Student: The target is thioredoxin from a Bacillota bacterium.

Target sequence: MIALDKETWEQHIPNSTGWVVVDFWGPRCKPCLELMPEMERLAEKYGDKMTFYSLDTSKAMRLAISQGVMSLPVIAFYHNGEKKDELSGEFTAEDVEKKILELLG

Starting minibinder: GRKEILKKAIEKLLNVMEKNIDDILSEKAKPLREVLKLLIKALKDPKVKITKPIEVELDTEKGKIIVDLKEGGNLTIEVKEN

Folding the sequences together gives this model.
């Protein structure tokens, strides 16, 4: 996955085309850290159809909130720069893959 | 007007949370995030109205944060140090 920060976010997300997946995480979020290897595997599997980014919310809390991220972990899905869907609360890597397949059609 | 009151409330709450809470996205901070979520919803949708006062008290390692949200979106915050 490509790591973003609050400056590079504006360079990549609003002007993106196609499907983008963003992994919102934090160093104190144990479920986020446990999900990360699975997200890297999904990024390899689907990387030719979607672009995968990560955002460390501990360094970008206001940006995360501006995107509607009110808890962690969150996996958010953007299409052509617009947020279309998210997974939040309790979910698994299988739930993420199901959502990817649903969005790809 | 209404938008200005809500924008000021959001900014004030975010500033207090950032100064007093190590991780504003943690479970500990959830009660204040629910207030924040309501303010953002009301800012984005004029049909969303704050019709009842809401008071939230959150204990922190440094003391207490007391948030009082009044009808119409006026927010007052008291920070009590240990």
């Amino acid at each position: 996955m490509i790591a973003l920060d609050k400056e590079t976010w504006e360079q990549h997300i609003p002007n993106s085309t196609g499907w983008v997946v963003v992994d919102f995480w934090g160093p104190r979020c144990k479920p986020c850290l446990e999900l990360m290897p699975e997200m890297e595997r999904l990024a390899e599997k689907y990387g030719d159809k979607m672009t995968f980014y990560s955002l460390d919310t501990s360094k970008a809390m206001r940006l995360a909130i501006s995107q509607g991220v009110m808890s962690l972990p969150v996996i958010a899905f953007y299409h052509n720069g617009e947020k279309k869907d998210e997974l939040s609360g309790e979910f698994t890597a299988e739930d993420v893959e199901k959502k990817i397949l649903e969005l790809l059609g | 007007g209404r938008k200005e009151i809500l924008k000021k409330a959001i900014e004030k709450l975010l500033n207090v949370m950032e100064k007093n809470i190590d991780d504003i996205l943690s479970e500990k901070a959830k009660p204040l995030r629910e207030v924040l979520k309501l303010l953002i919803k009301a800012l984005k949708d004029p049909k969303v109205k704050i019709t009842k006062p809401i008071e939230v008290e959150l204990d922190t390692e440094k003391g207490k944060i007391i948030v009082d949200l009044k009808e119409g979106g006026n927010l007052t915050i008291e920070v009590k140090e240990n």

Tutor: Every structure and ranking here comes from prediction, not from measured binding.

Student: What does Glu11Asp/Asp22Met do to the binder in the first round?

Tutor: It ranks about level with the start, which remains the current lead. In helix 1, the shorter Asp11 preserves the salt bridge to target Arg62. In the loop, Met22 replaces a salt bridge to target Arg28 with packing, so that charge pair seems dispensable.

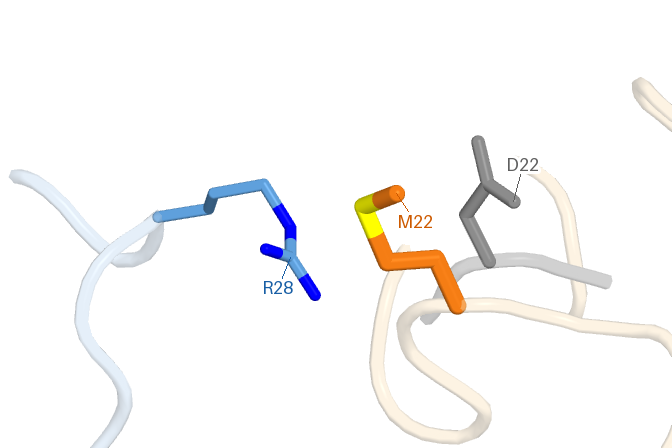
Asp22Met beside target Arg28, with the old side chain gray, the new one orange and target residues blue. These views use one predicted model apiece and draw its polar contacts as dashes; only those that persist from model to model count as bonds in the text.

Student: How about Leu14Val/Asp22Gln/Lys37Glu?

Tutor: That ranks lower, with no reliable placement on the target. Shortening Leu14 in helix 1 may cost its packing on target Arg62, and neutral Gln22 cannot form a salt bridge. Glu37 reverses the charge where helix 2 lay against target Met70.

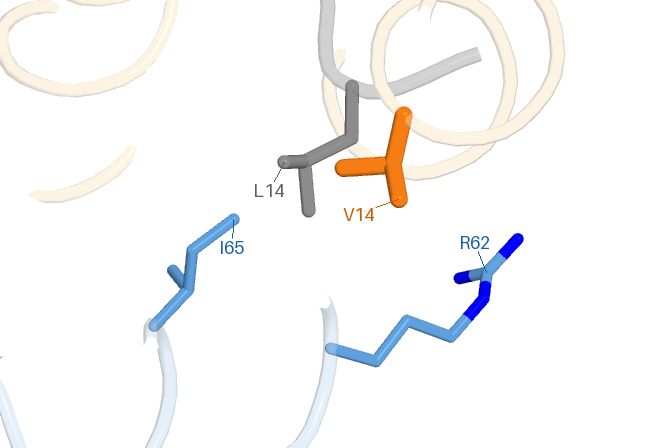
Leu14Val with target Arg62 and Ile65.

Student: And Ile5Lys/Leu25Gly?

Tutor: The ranking is essentially unchanged, so neither edit is kept. Position 5 in helix 1 makes no lasting contact either way. Loop residue Leu25 rested on target Thr57, Met70 and Leu72, whereas glycine only grazes Leu72. New packing may compensate: binder Leu14 meets target Ile65, and binder Met17 and Ile21 meet target Met61.

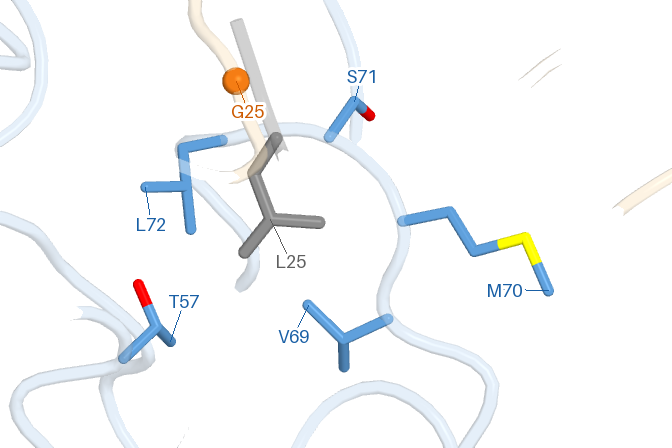
Leu25Gly with target Thr57, Met70 and Leu72.

Student: What happens with Asp22Glu/Leu25Arg/Arg33Met?

Tutor: The design ranks lower, and its position is uncertain. Glu22 stays acidic, but Arg25 brings charge to a largely nonpolar patch. In helix 2, methionine cannot supply the side-chain hydrogen bond that Arg33 gave the backbone of target Met70.

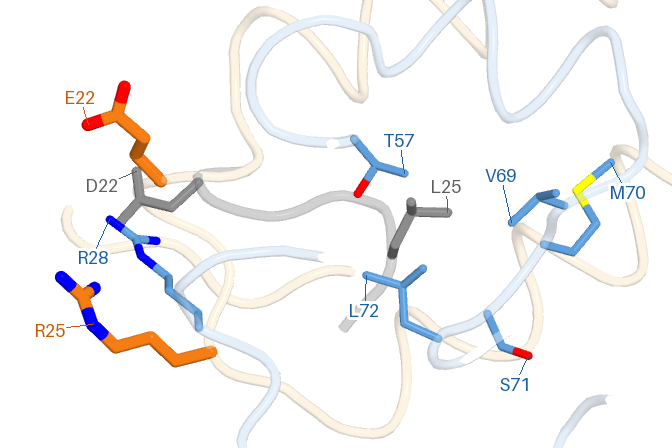
Asp22Glu/Leu25Arg laid onto the earlier pose, near target Arg28, Thr57 and Met70.

Student: What about Ile24Glu/Leu25Val/Arg33Tyr?

Tutor: It ranks lower, without a dependable pose. The loop's Ile24, which leaned on target Met61, becomes charged, Leu25 shrinks, and Arg33 gives way to a rigid ring. Any of these could be responsible.

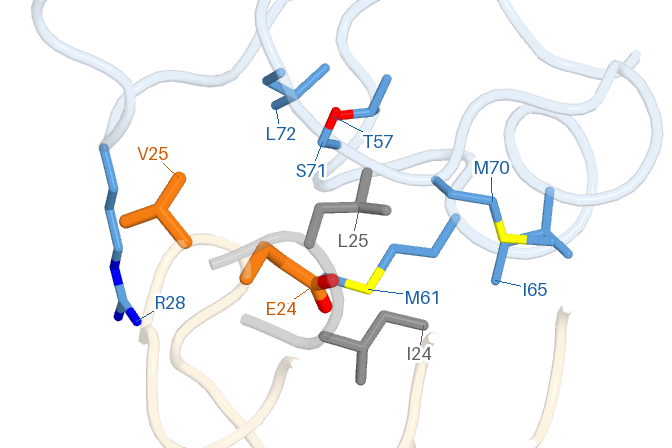
Ile24Glu/Leu25Val laid onto the earlier pose, near target Met61, Met70 and Leu72.

Student: How does Asp23Tyr/Arg33Ser fare?

Tutor: This pair ranks lower, and no clear docking emerges. In the loop, Asp23 only brushed target Arg28 and Met61. Ser33 is probably too short to reach the backbone of target Met70, though the bulky tyrosine could also interfere.

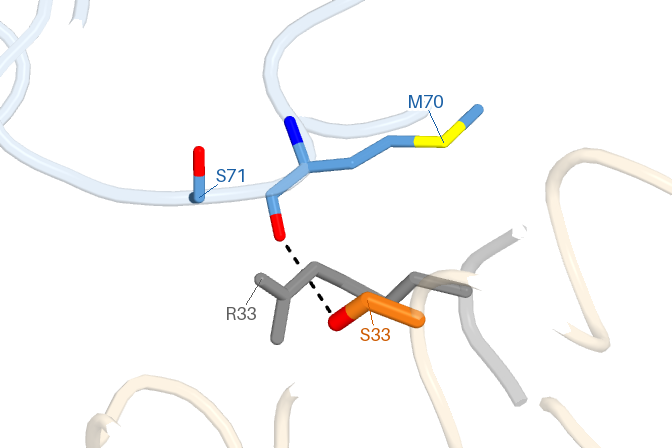
Arg33Ser with target Met70 and Ser71.

Student: And Leu25Phe/Thr76Glu?

Tutor: That ranks far higher and becomes the current lead. Phe25 keeps leucine's contacts with target Thr57, Met70 and Leu72 and adds Ala64, Ile65, Val69 and Ser71. Binder Ile24 also reaches target Ile65, while Leu14 leaves target Arg62 and Asp22 loses its salt bridge. Position 76, in strand 3, has no steady contact before or after. The broad ring plausibly fills the nonpolar patch better, although the two edits are not tested separately.

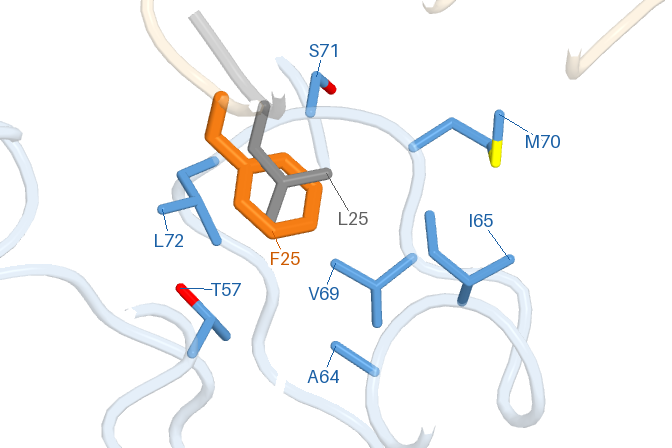
Leu25Phe with target Thr57, Ala64, Ile65 and Val69 through Leu72.

Student: What does Glu18Phe/Phe25Tyr do?

Tutor: It ranks lower than the new lead. Tyr25 holds the ring's contacts, adds target Met61 and hydrogen-bonds to the backbone of target Val69. However, Phe18 in helix 1 merely packs against target Arg62, where glutamate formed a salt bridge. Binder Glu11 and Asn15 lose their bonds to that arginine too, and Leu36 leaves target Ile65. Those losses may outweigh the gains.

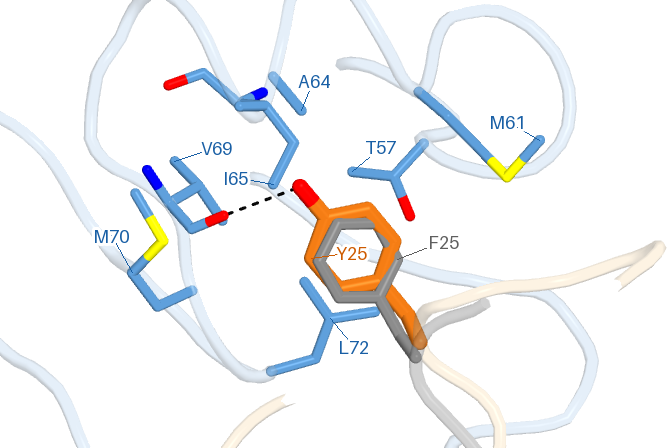
Phe25Tyr with target Met61, Val69 and Met70.

Student: How about Leu14Gln/Phe25Tyr/Arg33Gly?

Tutor: This one ranks far lower and cannot be placed reliably. Leu14, which in the current lead touches target Met61 and Ile65, turns polar. Gly33 removes the arginine's hydrogen bond and may loosen helix 2. Tyr25 docked in the previous round, so it seems an unlikely sole cause.

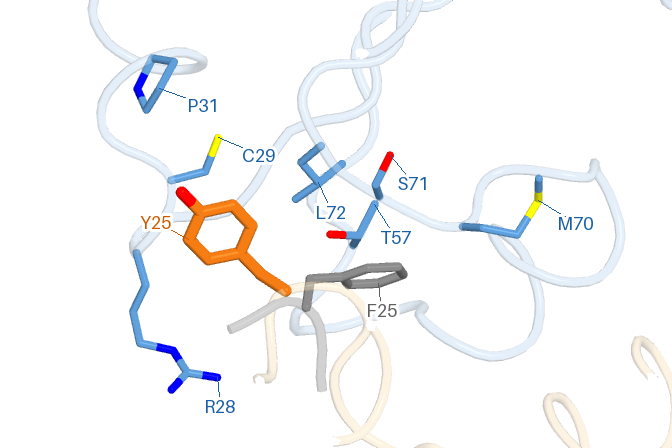
Phe25Tyr with target Arg28, Thr57, Met70 and Leu72.

Student: What comes of Glu11Asp/Glu18Asn/Arg33Ser?

Tutor: It ranks far lower, with no settled pose. Asp11 kept its salt bridge earlier, but neutral Asn18 cannot reproduce Glu18's charge pairing with target Arg62. With Arg33 also gone, polar anchoring probably suffers on both helices.

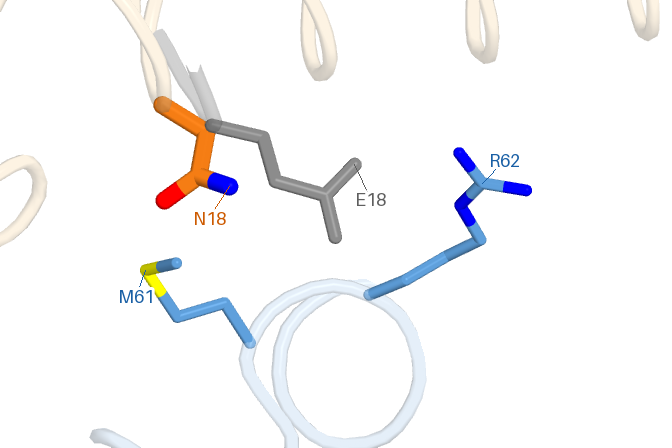
Glu18Asn with target Met61 and Arg62.

Student: And Asn15Ile/Asp22Glu/Arg33His?

Tutor: The variant ranks far lower. Ile15 in helix 1 loses the hydrogen bond to target Arg62, and His33 rests against target Met70 without bonding to its backbone. Binder Phe25 slips off target Val69 and Ser71. Glu22 gains a salt bridge and a backbone hydrogen bond with target Arg28, apparently too little compensation.

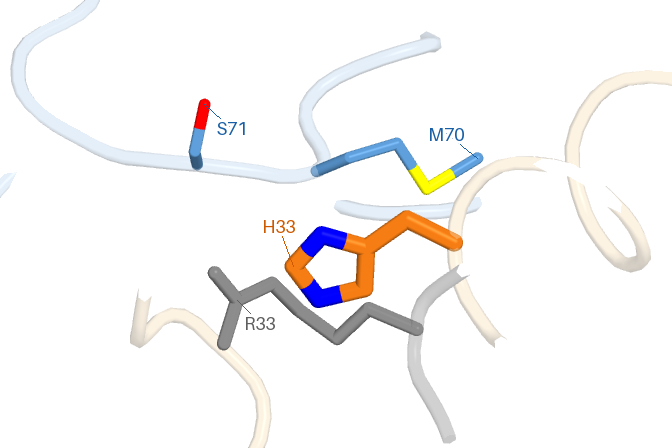
Arg33His with target Met70 and Ser71.

Student: Where does Phe25Ile/Leu36Arg rank?

Tutor: Far lower, and its docking is unresolved. Isoleucine lacks the ring's broad face, while Arg36 puts charge where leucine in helix 2 covered target Ile65 and Met70. Both edits could disrupt nonpolar packing.

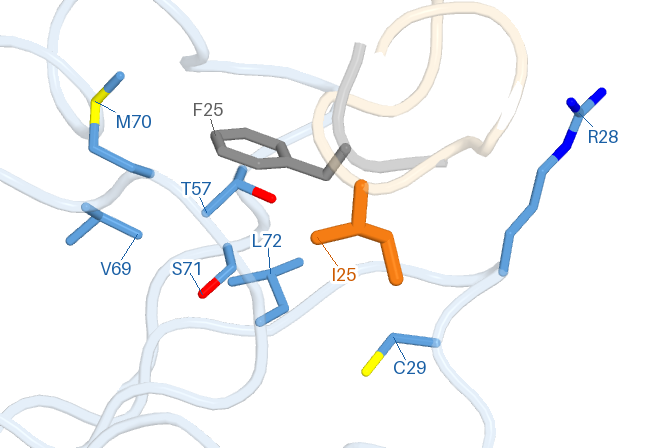
Phe25Ile with target Thr57, Val69, Met70 and Leu72.

Student: What about Glu11Trp/Ile40Ser?

Tutor: That ranks lower. Trp11 only skims target Arg62, giving up the salt bridge. Position 40 in helix 2 hardly touches the target either way, but binder Leu36 loses target Met70, so Ile40 may support its neighbor.

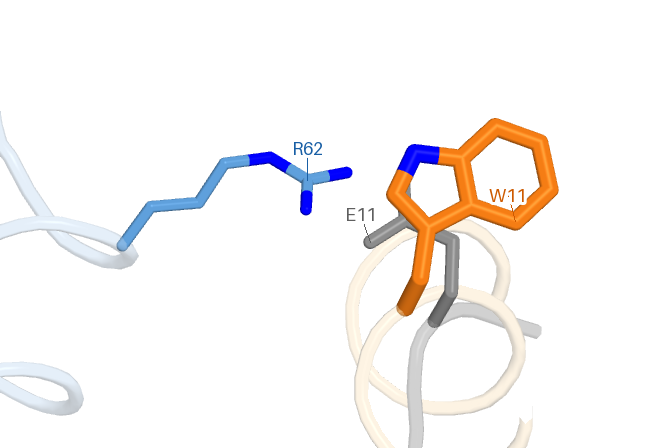
Glu11Trp with target Arg62.

Student: How does Glu11Tyr/Leu14Trp/Leu36Asp do?

Tutor: It ranks far lower, leaving no trustworthy pose. Tyr11 removes a charge partner for target Arg62, Trp14 may crowd target Met61 and Ile65, and Asp36 offers an acid to a greasy surface.

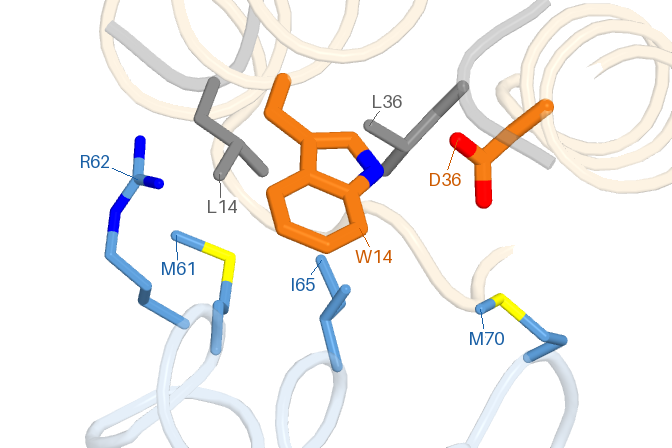
Leu14Trp/Leu36Asp with target Met61, Arg62, Ile65 and Met70.

Student: And Glu18Asp/Phe25Thr?

Tutor: The pair ranks far lower, with its placement in doubt. Asp18 keeps the charge but has less reach toward target Met61 and Arg62. Small, polar Thr25 probably cannot cover the patch under the ring.

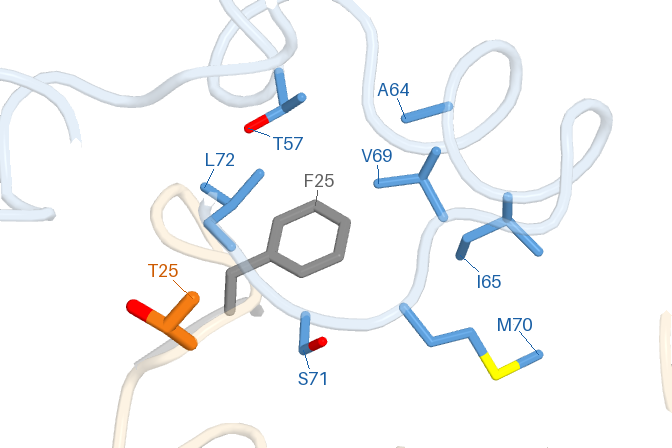
Phe25Thr with target Thr57, Ala64, Ile65 and Leu72.

Student: What happens with Ile24Tyr/Leu36Gln?

Tutor: The design ranks lower. Tyr24 still lies against target Met61 and Ile65, but Gln36 loses leucine's hold on target Ile65 and Met70, and binder Phe25 also parts from that isoleucine. Thinner nonpolar coverage is a likely explanation.

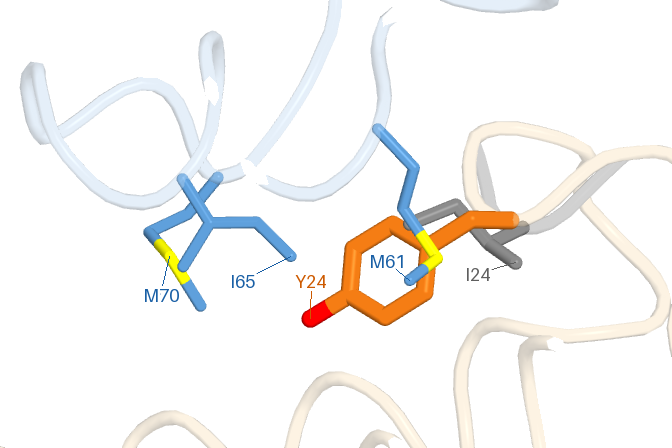
Ile24Tyr with target Met61, Ile65 and Met70.

Student: How about Leu14Asp/Leu36Tyr?

Tutor: It ranks lower. Asp14 trades packing on target Met61 and Ile65 for a salt bridge to Arg62. Tyr36 keeps target Ile65 but swaps Met70 for Arg62. Binder Glu11 and Asn15 lose their bonds to that arginine, so the new bridge seems to displace an existing network.

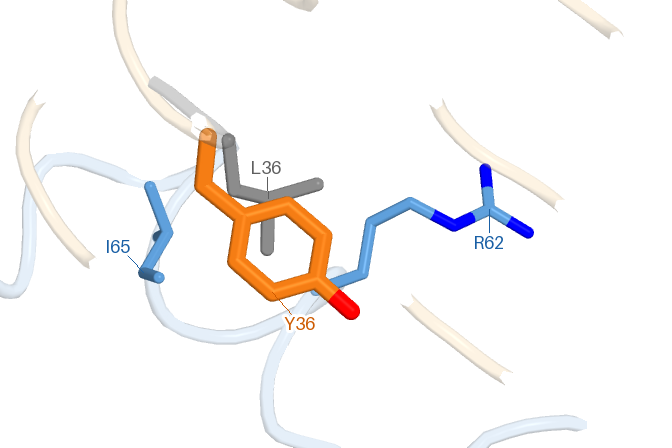
Leu36Tyr near target Arg62 and Ile65, with the old binder laid onto the new pose.

Student: What does Asp22Val/Ile24Val/Ser26Thr do?

Tutor: It ranks far higher, and all three loop edits are kept. Thr26 packs against target Arg28, where serine had no steady contact. Val22 stays peripheral, and Val24 retains target Met61 but releases Ile65. Binder Asp23 gains target Ser58, Leu14 regains target Arg62, and Phe25 exchanges target Ile65 and Ser71 for Met61. The loop may seat better, but these contacts neither single out an edit nor fully explain so large a gain.

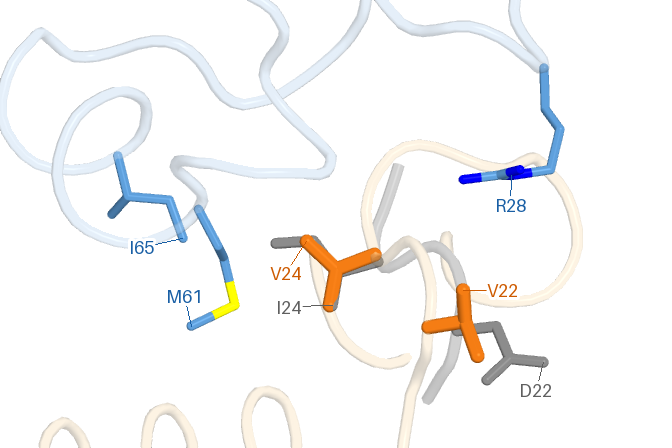
Asp22Val/Ile24Val with target Arg28, Met61 and Ile65.

Student: Which design is best overall?

Tutor: The one carrying Asp22Val/Ile24Val/Leu25Phe/Ser26Thr/Thr76Glu, which ranks far higher than the start and has a confidently predicted interface.

Final sequence: GRKEILKKAIEKLLNVMEKNIVDVFTEKAKPLREVLKLLIKALKDPKVKITKPIEVELDTEKGKIIVDLKEGGNLEIEVKEN

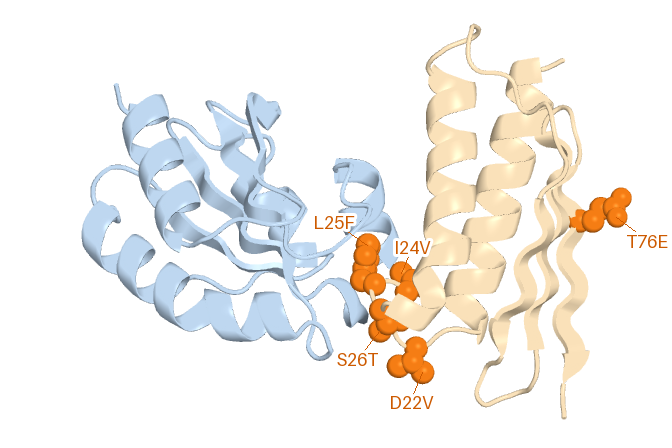
The final complex, with the target pale blue, the binder pale orange and side chains that differ from the start as orange spheres.

Student: So what does this target want from a binder?

Tutor: The predictions favor nonpolar packing flanked by polar anchors. Binder Phe25 spreads over target Thr57, Met61, Ala64, Val69, Met70 and Leu72, supported by leucines at binder positions 14 and 36. Binder Glu11, Asn15 and Glu18 surround target Arg62 with acids and a hydrogen bond, while the long Arg33 reaches the backbone of target Met70. The favored loop combines Val22, Val24 and Thr26, with Asp23 forming a salt bridge to target Arg28.

They disfavor replacing Arg33, making Leu14 or Leu36 polar or bulkier, and removing the charge from Glu11 or Glu18. Designs with isoleucine, threonine or tyrosine in place of Phe25 also rank lower, although glycine is tolerated in place of the original leucine. Because every round combines edits, these preferences for individual positions remain inferences.